# Fitting a minibinder around a tryptophan on a phage head-to-tail stopper

A tryptophan sits on a strand of the head-to-tail stopper from Pulverervirus PFR1. It offers a binder two things at once: a broad aromatic face to lean against and a ring NH that can donate a hydrogen bond. Nearby lie a phenylalanine, an arginine and loops with backbone groups available for pairing.

The target sequence: MIGPRHLNQPIEIQRATTTRNSLNNQVKAWTKLADVLGFIEQKSTTEQVDDRDVVVTTMQAMLPPGVDVKAHDRIKSGGQLWEVDGDPVRFWNPRVAAFSHQTVKLIGTTAGG

The starting design, a helical minibinder of 87 residues: SSEELREFENEFMSLYYEFKKYVKENGLEFDEETLREFLKGRDKAKIRFLLNFMKRNSPEVFKEALKIAEDELSLFTYLFFRAVKNQ

Predicted starting complex, target first:
């Protein structure tokens, strides 16, 4: 019953390296690490602010568990770009002795167009 | 416990990424034969920790793997690739 039924979206993983330009200033260079199949979704949670419930919407990506993704990486999908917020969370399924997937929180949206 | 699971995940993924690096740096195949060679020179304590966790946490899969494996290293390489099959 349970499987990777949602991992069907093309996702590009990017990582920054720091280099120096001709003026000896540090600049970031983004490099593609991988193209993978994953799933980006909106998640809504209720938080309390000043004794009121506020719905907070965040973005999350589900990725294959072996993808080398880290905090501050960027992911690109469907013309949109996000930054990975925090460390990935991986999920172990003891019934089959395998990792099922990992998730990362996403912040910052840059419209690709 | 949740602490044991987190330790397992960290140790397993550390080994996984070290092996991927080894494969990439040496132009090798990402397969069981290559993993077996990679592990021959390494500390067996980590391997036994990972095996013991899987034995306790996934006993039915572990028992099936024992029917196939000829030795401890073959047991681990089988379970390693099973653990990452959802790549």
């Amino acid at each position: 019953m349970i499987g990777p039924r949602h991992l069907n979206q093309p996702i590009e993983i990017q990582r920054a390296t720091t280099t120096r330009n001709s003026l000896n200033n540090q600049v970031k260079a983004w490099t593609k690490l991988a193209d993978v199949l994953g799933f980006i979704e909106q998640k809504s949670t209720t938080e309390q602010v000043d004794d009121r419930d506020v719905v907070v919407t965040t973005m999350q990506a589900m990725l294959p568990p072996g993808v080398d993704v880290k905090a501050h990486d960027r992911i690109k999908s469907g013309g949109q770009l996000w930054e990975v917020d925090g460390d990935p969370v991986r999920f172990w399924n003891p019934r089959v002795a395998a990792f099922s997937h990992q998730t990362v929180k996403l912040i910052g949206t840059t419209a690709g167009g | 416990s949740s602490e044991e699971l987190r330790e397992f995940e960290n140790e397993f993924m550390s080994l996984y990424y070290e092996f991927k690096k080894y494969v990439k740096e040496n132009g090798l195949e990402f397969d069981e034969e290559t993993l077996r060679e990679f592990l021959k020179g390494r500390d067996k304590a980590k391997i036994r920790f990972l095996l013991n966790f899987m034995k306790r946490n996934s006993p039915e899969v572990f028992k099936e793997a024992l029917k196939i494996a000829e030795d401890e290293l073959s047991l681990f390489t089988y379970l390693f690739f099973r653990a990452v099959k959802n790549q």

All the structures here are computed, as is every verdict on whether a change strengthens, weakens or preserves binding; nothing is measured.

At the outset, the target's tryptophan, W92, is surrounded by binder residues L5, F8, M54, N57 and A83. Helix 1 of the binder also runs past the target's F99 and R90 to the loop holding G66, V67 and D68. Each candidate is made from, and compared with, the best design so far, which I call the parent.

## Around the target's W92

The first candidate changes N to L at position 57, in the binder's helix 3. The predicted binding outcome, with the parent as the point of comparison, is a large loss. N57 hydrogen-bonds to the target's W92, which leucine's side chain cannot do despite its similar size. The candidate has no reliable bound structure, so I can only infer that this spot suits a polar group better than a greasy one.

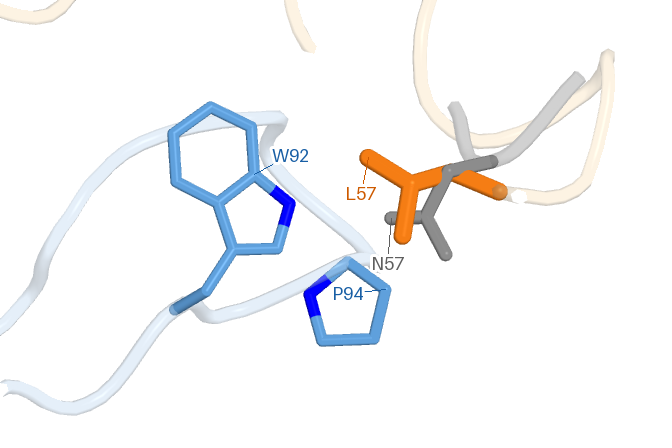
N to L at binder position 57, with the old side chain in gray, the new one in orange and the target's W92 and P94 in blue. Each close-up shows one of several predicted models, with close polar atoms joined by dashes; some don't hold up in repeat predictions, and the text doesn't count them.

Changing E to L at position 11, in helix 1, is predicted to enhance affinity for the target. Neither side chain makes a lasting contact across the interface, but other residues adjust. The binder's E9 gains a salt bridge to the target's R90, and the binder's F53 settles against W92 as N57 lets go of it. Leucine may steady the helix or alter how the bundle packs, though the contacts don't establish that. This candidate becomes the parent.

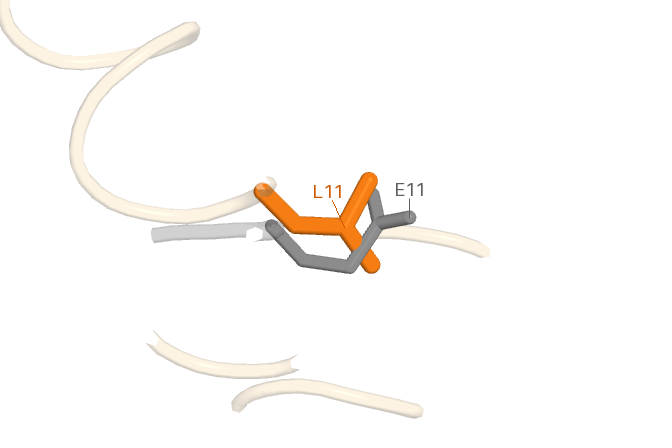
E to L at binder position 11, with no target residue near enough to draw.

Next comes L to I at position 5, near the start of helix 1. If I had to sum up the prediction in a word, it'd be worse. L5 rests on the target's W92, while isoleucine finds no consistent contact. The new salt bridge and F53 packing disappear too, as does the contact between binder F8 and target F99. Isoleucine has the same atoms as leucine but branches closer to the backbone, which probably puts its bulk in the wrong place.

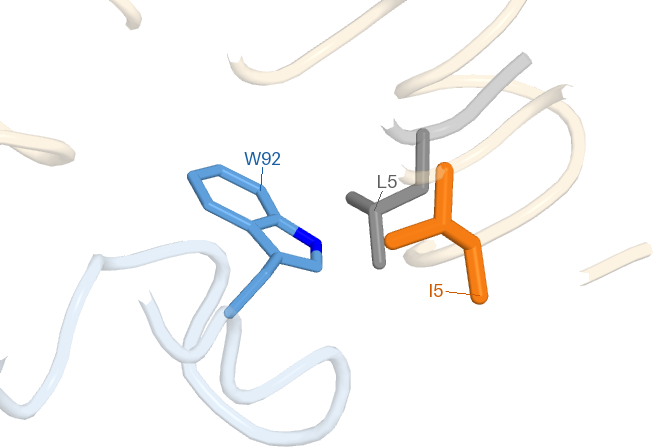
L to I at binder position 5, beside the target's W92.

## Between the G66 loop and the strands

For Y to I at position 17, further along helix 1, the computed binding outcome is a loss. The binder's Y17 lies against the target's D68 and hydrogen-bonds to R90 and the backbone of G66 and V67. Isoleucine keeps only the D68 contact. There are gains elsewhere, including a bond from binder K20 to the G66 backbone, but binder E9 loses its hold on R90. A short, branched side chain seems unable to cover this loop as a ring does.

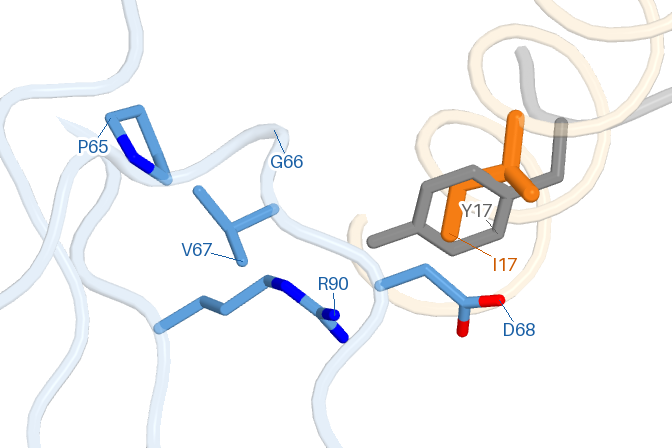
Y to I at binder position 17, with the target's G66, V67, D68 and R90.

Changing F to M at position 53, in helix 3, is predicted to reduce affinity sharply. In the parent, F53 leans on the target's W92; with methionine, the binder cannot be placed on the target with confidence. Both side chains are hydrophobic, so what is missing may be the ring's bulk and rigidity.

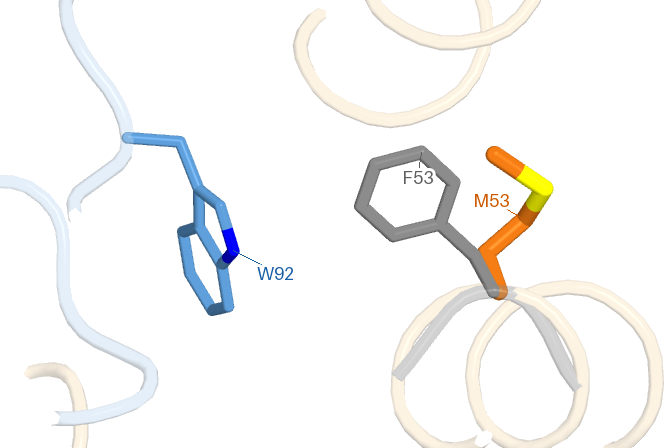
F to M at binder position 53, with the candidate laid onto the parent's pose beside the target's W92.

In a word, the prediction for N to K at position 86, in the binder's tail, is neutral. N86 touches the target's P65 and hydrogen-bonds to the backbone of F99. Lysine holds neither contact, while binder E9 picks up a bond to the backbone of target R90. Perhaps that compensates, or perhaps contacts so close to a chain end are worth little. The parent stays as it is.

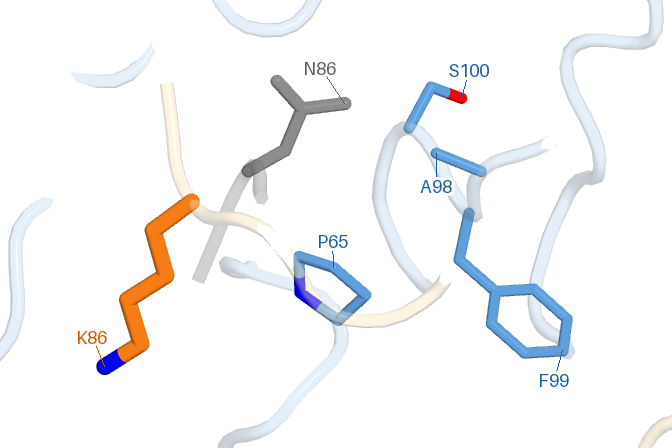
N to K at binder position 86, near the target's P65, A98, F99 and S100.

With Y to W at position 17, the expected binding outcome against the parent is a wash. Tryptophan retains the bond to the target's G66 backbone and the packing on D68. It gives up tyrosine's bonds to V67 and R90, resting against R90 instead. Elsewhere, binder N57 regains its bond to target W92, and E9 loses its salt bridge. Set beside isoleucine, this suggests that an aromatic ring matters more here than a particular set of hydrogen bonds. The parent keeps Y17.

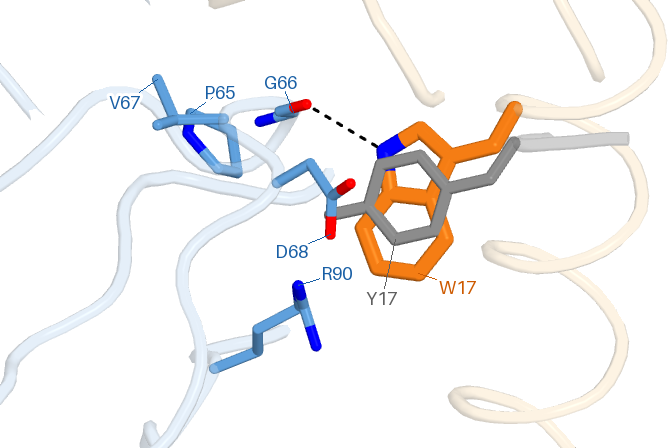
Y to W at binder position 17, alongside the target's G66, V67, D68 and R90.

## The binder's rings beside W92

Changing F to W at position 8, in helix 1, is predicted to reduce affinity greatly. The binder's F8 touches both W92 and F99 on the target, and the tryptophan version yields no dependable bound arrangement. A plausible reading is that the space beside those two rings fits phenylalanine and leaves little room for more.

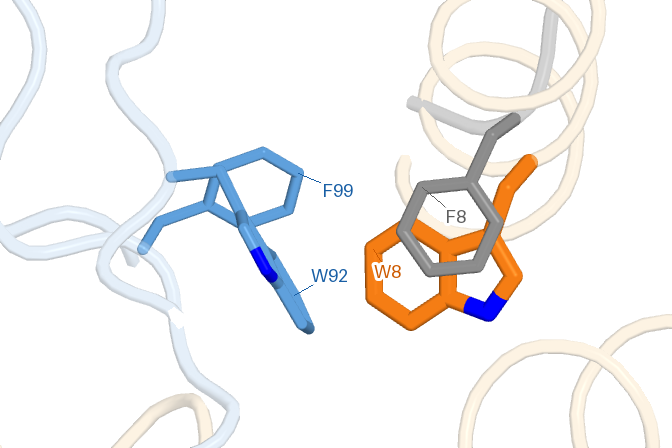
F to W at binder position 8, with the target's W92 and F99.

If I had to sum up the prediction for F to V at position 53, it'd be much worse. Valine loses phenylalanine's contact with the target's W92, and the neighboring binder residue, M54, comes away from W92 as well. So small a side chain may leave a hollow that unsettles this part of helix 3.

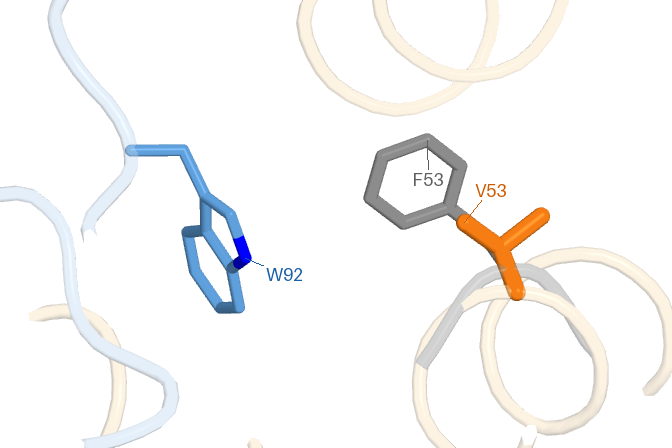
F to V at binder position 53, near the target's W92.

For F to I at position 53, the modelled binding outcome is a large loss. Isoleucine also fails to stay in touch with the target's W92, although the other contacts survive. Methionine, valine and isoleucine all fare badly here, so hydrophobicity alone appears insufficient. The phenylalanine ring may support the binder's own core as well as meeting the target.

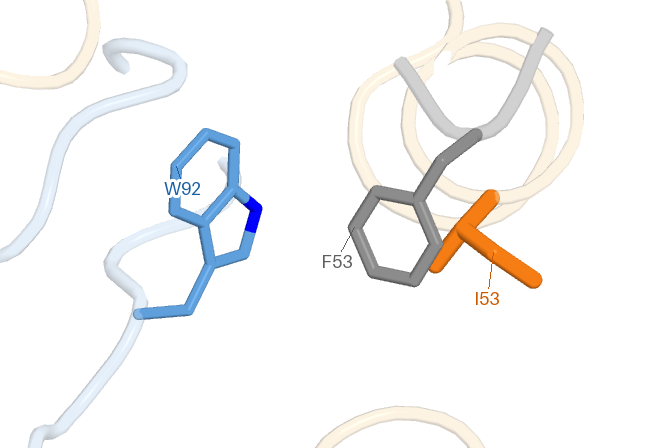
F to I at binder position 53, shown with the target's W92.

## The middle of helix 1

Changing Y to I at position 16 is predicted to weaken binding substantially. The binder's Y16 lies against the target's G66, a contact isoleucine does not maintain, and neighboring Y17 loses its bond to the G66 backbone. Binder Q87 gains a contact with target P65, apparently to little effect. Glycine has no side chain, so a flat ring can lie close against it, which may be why tyrosine suits this spot.

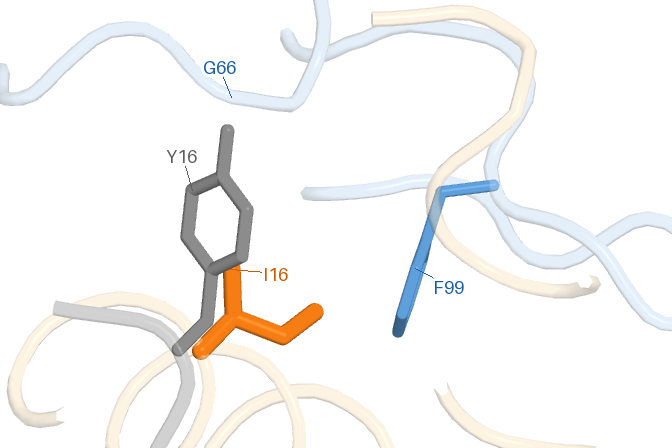
Y to I at binder position 16, with the target's G66 and F99.

My one-word summary of the prediction for F to M at position 12 is worse. Both side chains press on the target's F99. Binder Y16 slips off target G66, however, even as binder E9 and Q87 gain contacts with R90 and P65, respectively. A flexible methionine probably matches the F99 ring less well and holds the helix less precisely. Keeping a contact need not mean keeping its quality.

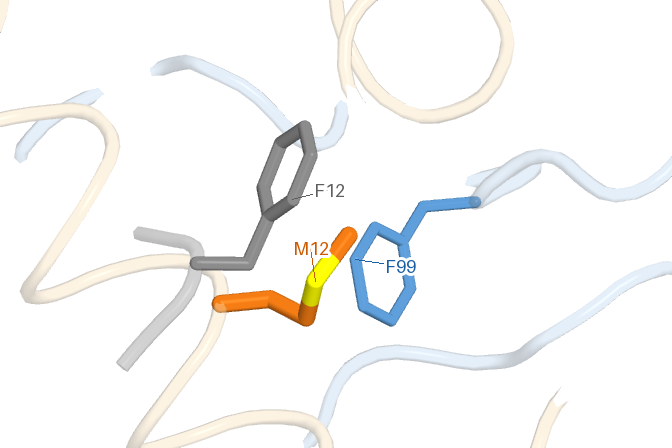
F to M at binder position 12, beside the target's F99.

The computed binding outcome for M to K at position 13 is a heavy loss. M13 nestles against the target's R90 and F99, whereas the lysine candidate has no trustworthy docked structure. Lysine is similarly long and flexible, but it would bring a positive charge next to an arginine and onto a hydrophobic patch. Repulsion and the cost of burying that charge are likely explanations.

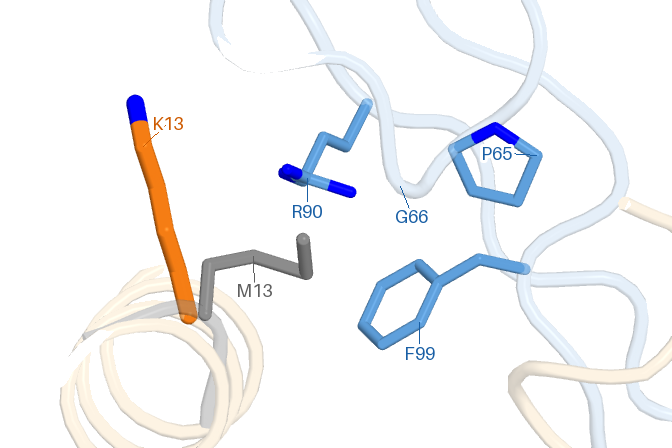
M to K at binder position 13, among the target's P65, G66, R90 and F99.

## Along the target's backbone

Changing S to H at position 58, in the loop after helix 3, is predicted to cut affinity steeply. The small serine hydrogen-bonds to the target's W92 and the backbone of P94 while tucking against P94 and A97. With histidine, no convincing complex emerges. Histidine can form hydrogen bonds too, so I suspect its ring is simply too large for this nook.

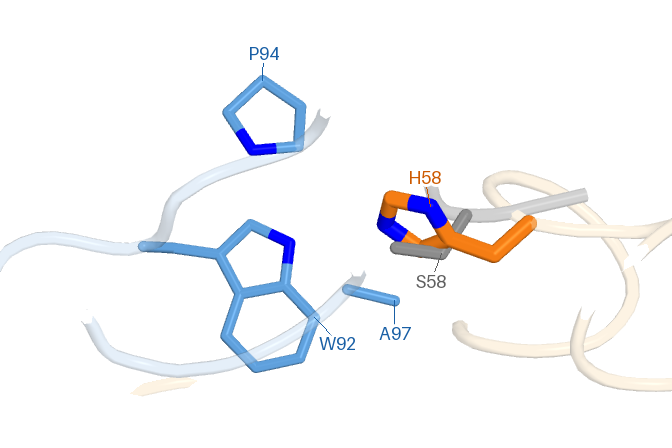
S to H at binder position 58, with the target's W92, P94 and A97.

If I had to sum up the prediction for L to Y at position 5 in a word, it'd be better. Leucine touches only the target's W92. Tyrosine spreads across R90, W92 and F99 and hydrogen-bonds to the backbone of both R90 and W92. Binder E9 also gains a bond to the R90 backbone, while F53 loses its W92 contact.

Tyrosine seems to supply the reach that isoleucine lacks at this position. Its ring extends the packing, and its hydroxyl can both donate and accept a hydrogen bond, a good match for the edge of a strand. This candidate, carrying Y5 and L11, becomes the parent.

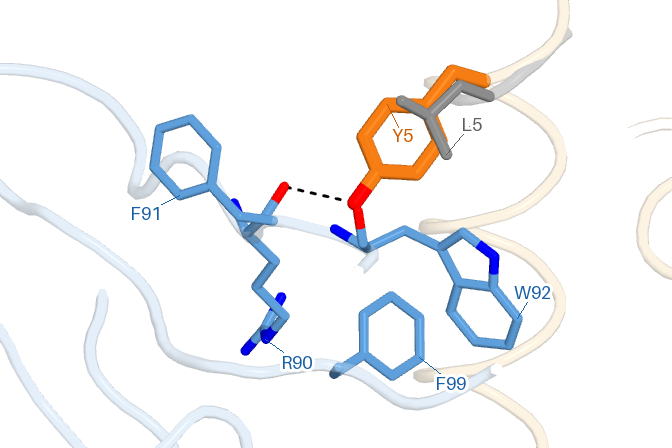
L to Y at binder position 5, with the target's R90, F91, W92 and F99.

Changing Y to F at position 17 together with L to A at position 66, in the binder's helix 4, is predicted to enhance affinity. Without the hydroxyl, F17 gives up the hydrogen bonds to the target's R90 and loop backbone, and lies against G66, V67 and D68. Binder position 66 has no persistent target contact before or after. The result fits the idea that position 17 mainly needs a ring, but the changes arrive together, so neither can take the credit alone. Both are kept.

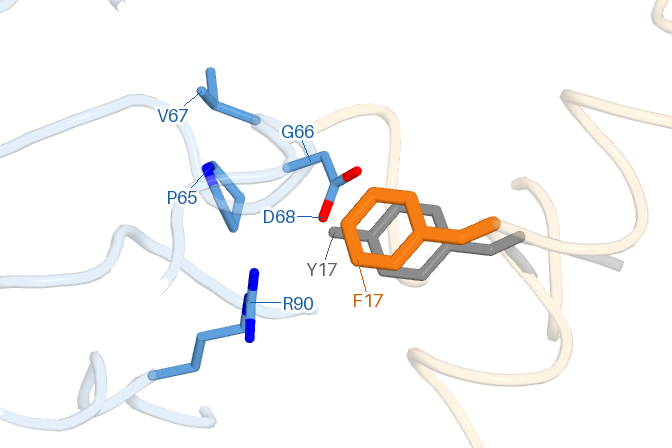
Y to F at binder position 17, with the target's G66, V67, D68 and R90.

## The interface as a whole

That candidate is the best overall and is predicted to bind far better than the starting design, with a confidently modelled interface. It carries L to Y at position 5, E to L at position 11, Y to F at position 17 and L to A at position 66.

Its sequence: SSEEYREFENLFMSLYFEFKKYVKENGLEFDEETLREFLKGRDKAKIRFLLNFMKRNSPEVFKEAAKIAEDELSLFTYLFFRAVKNQ

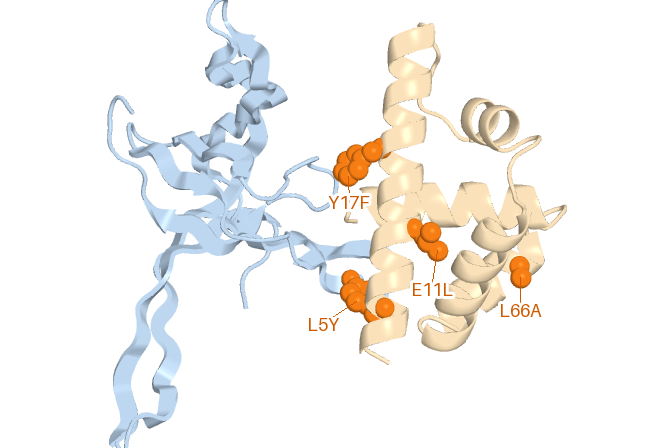
The whole final complex, with the target in pale blue, the binder in pale orange and the side chains that differ from the start as orange spheres.

The predictions favor a binder that covers the target's W92 and F99 with closely fitted hydrophobic side chains, mostly from helix 1. That means tyrosine at binder position 5 to pack and reach the strand backbone, phenylalanine at 8 and 12, and uncharged methionine at 13, with E9 pairing with the target's R90. Against the target's G66 loop, they favor aromatic rings at binder positions 16 and 17, and the ring at 17 needs no hydroxyl.

Around helix 3, they favor keeping phenylalanine at 53 and asparagine at 57, although neither holds a steady target contact in the final model, along with a small, polar serine at 58. Leucine is preferred to glutamate at 11, away from the interface. Binder M54, V61, R82 and A83 complete the contact with the target's stretch from W92 to F99, but no alternatives are tested there.

The predictions argue against swapping the binder's rings for branched or flexible side chains, placing isoleucine at 5 or leucine at 57, adding bulk at 8 or 58, and putting a positive charge at 13, beside the target's R90.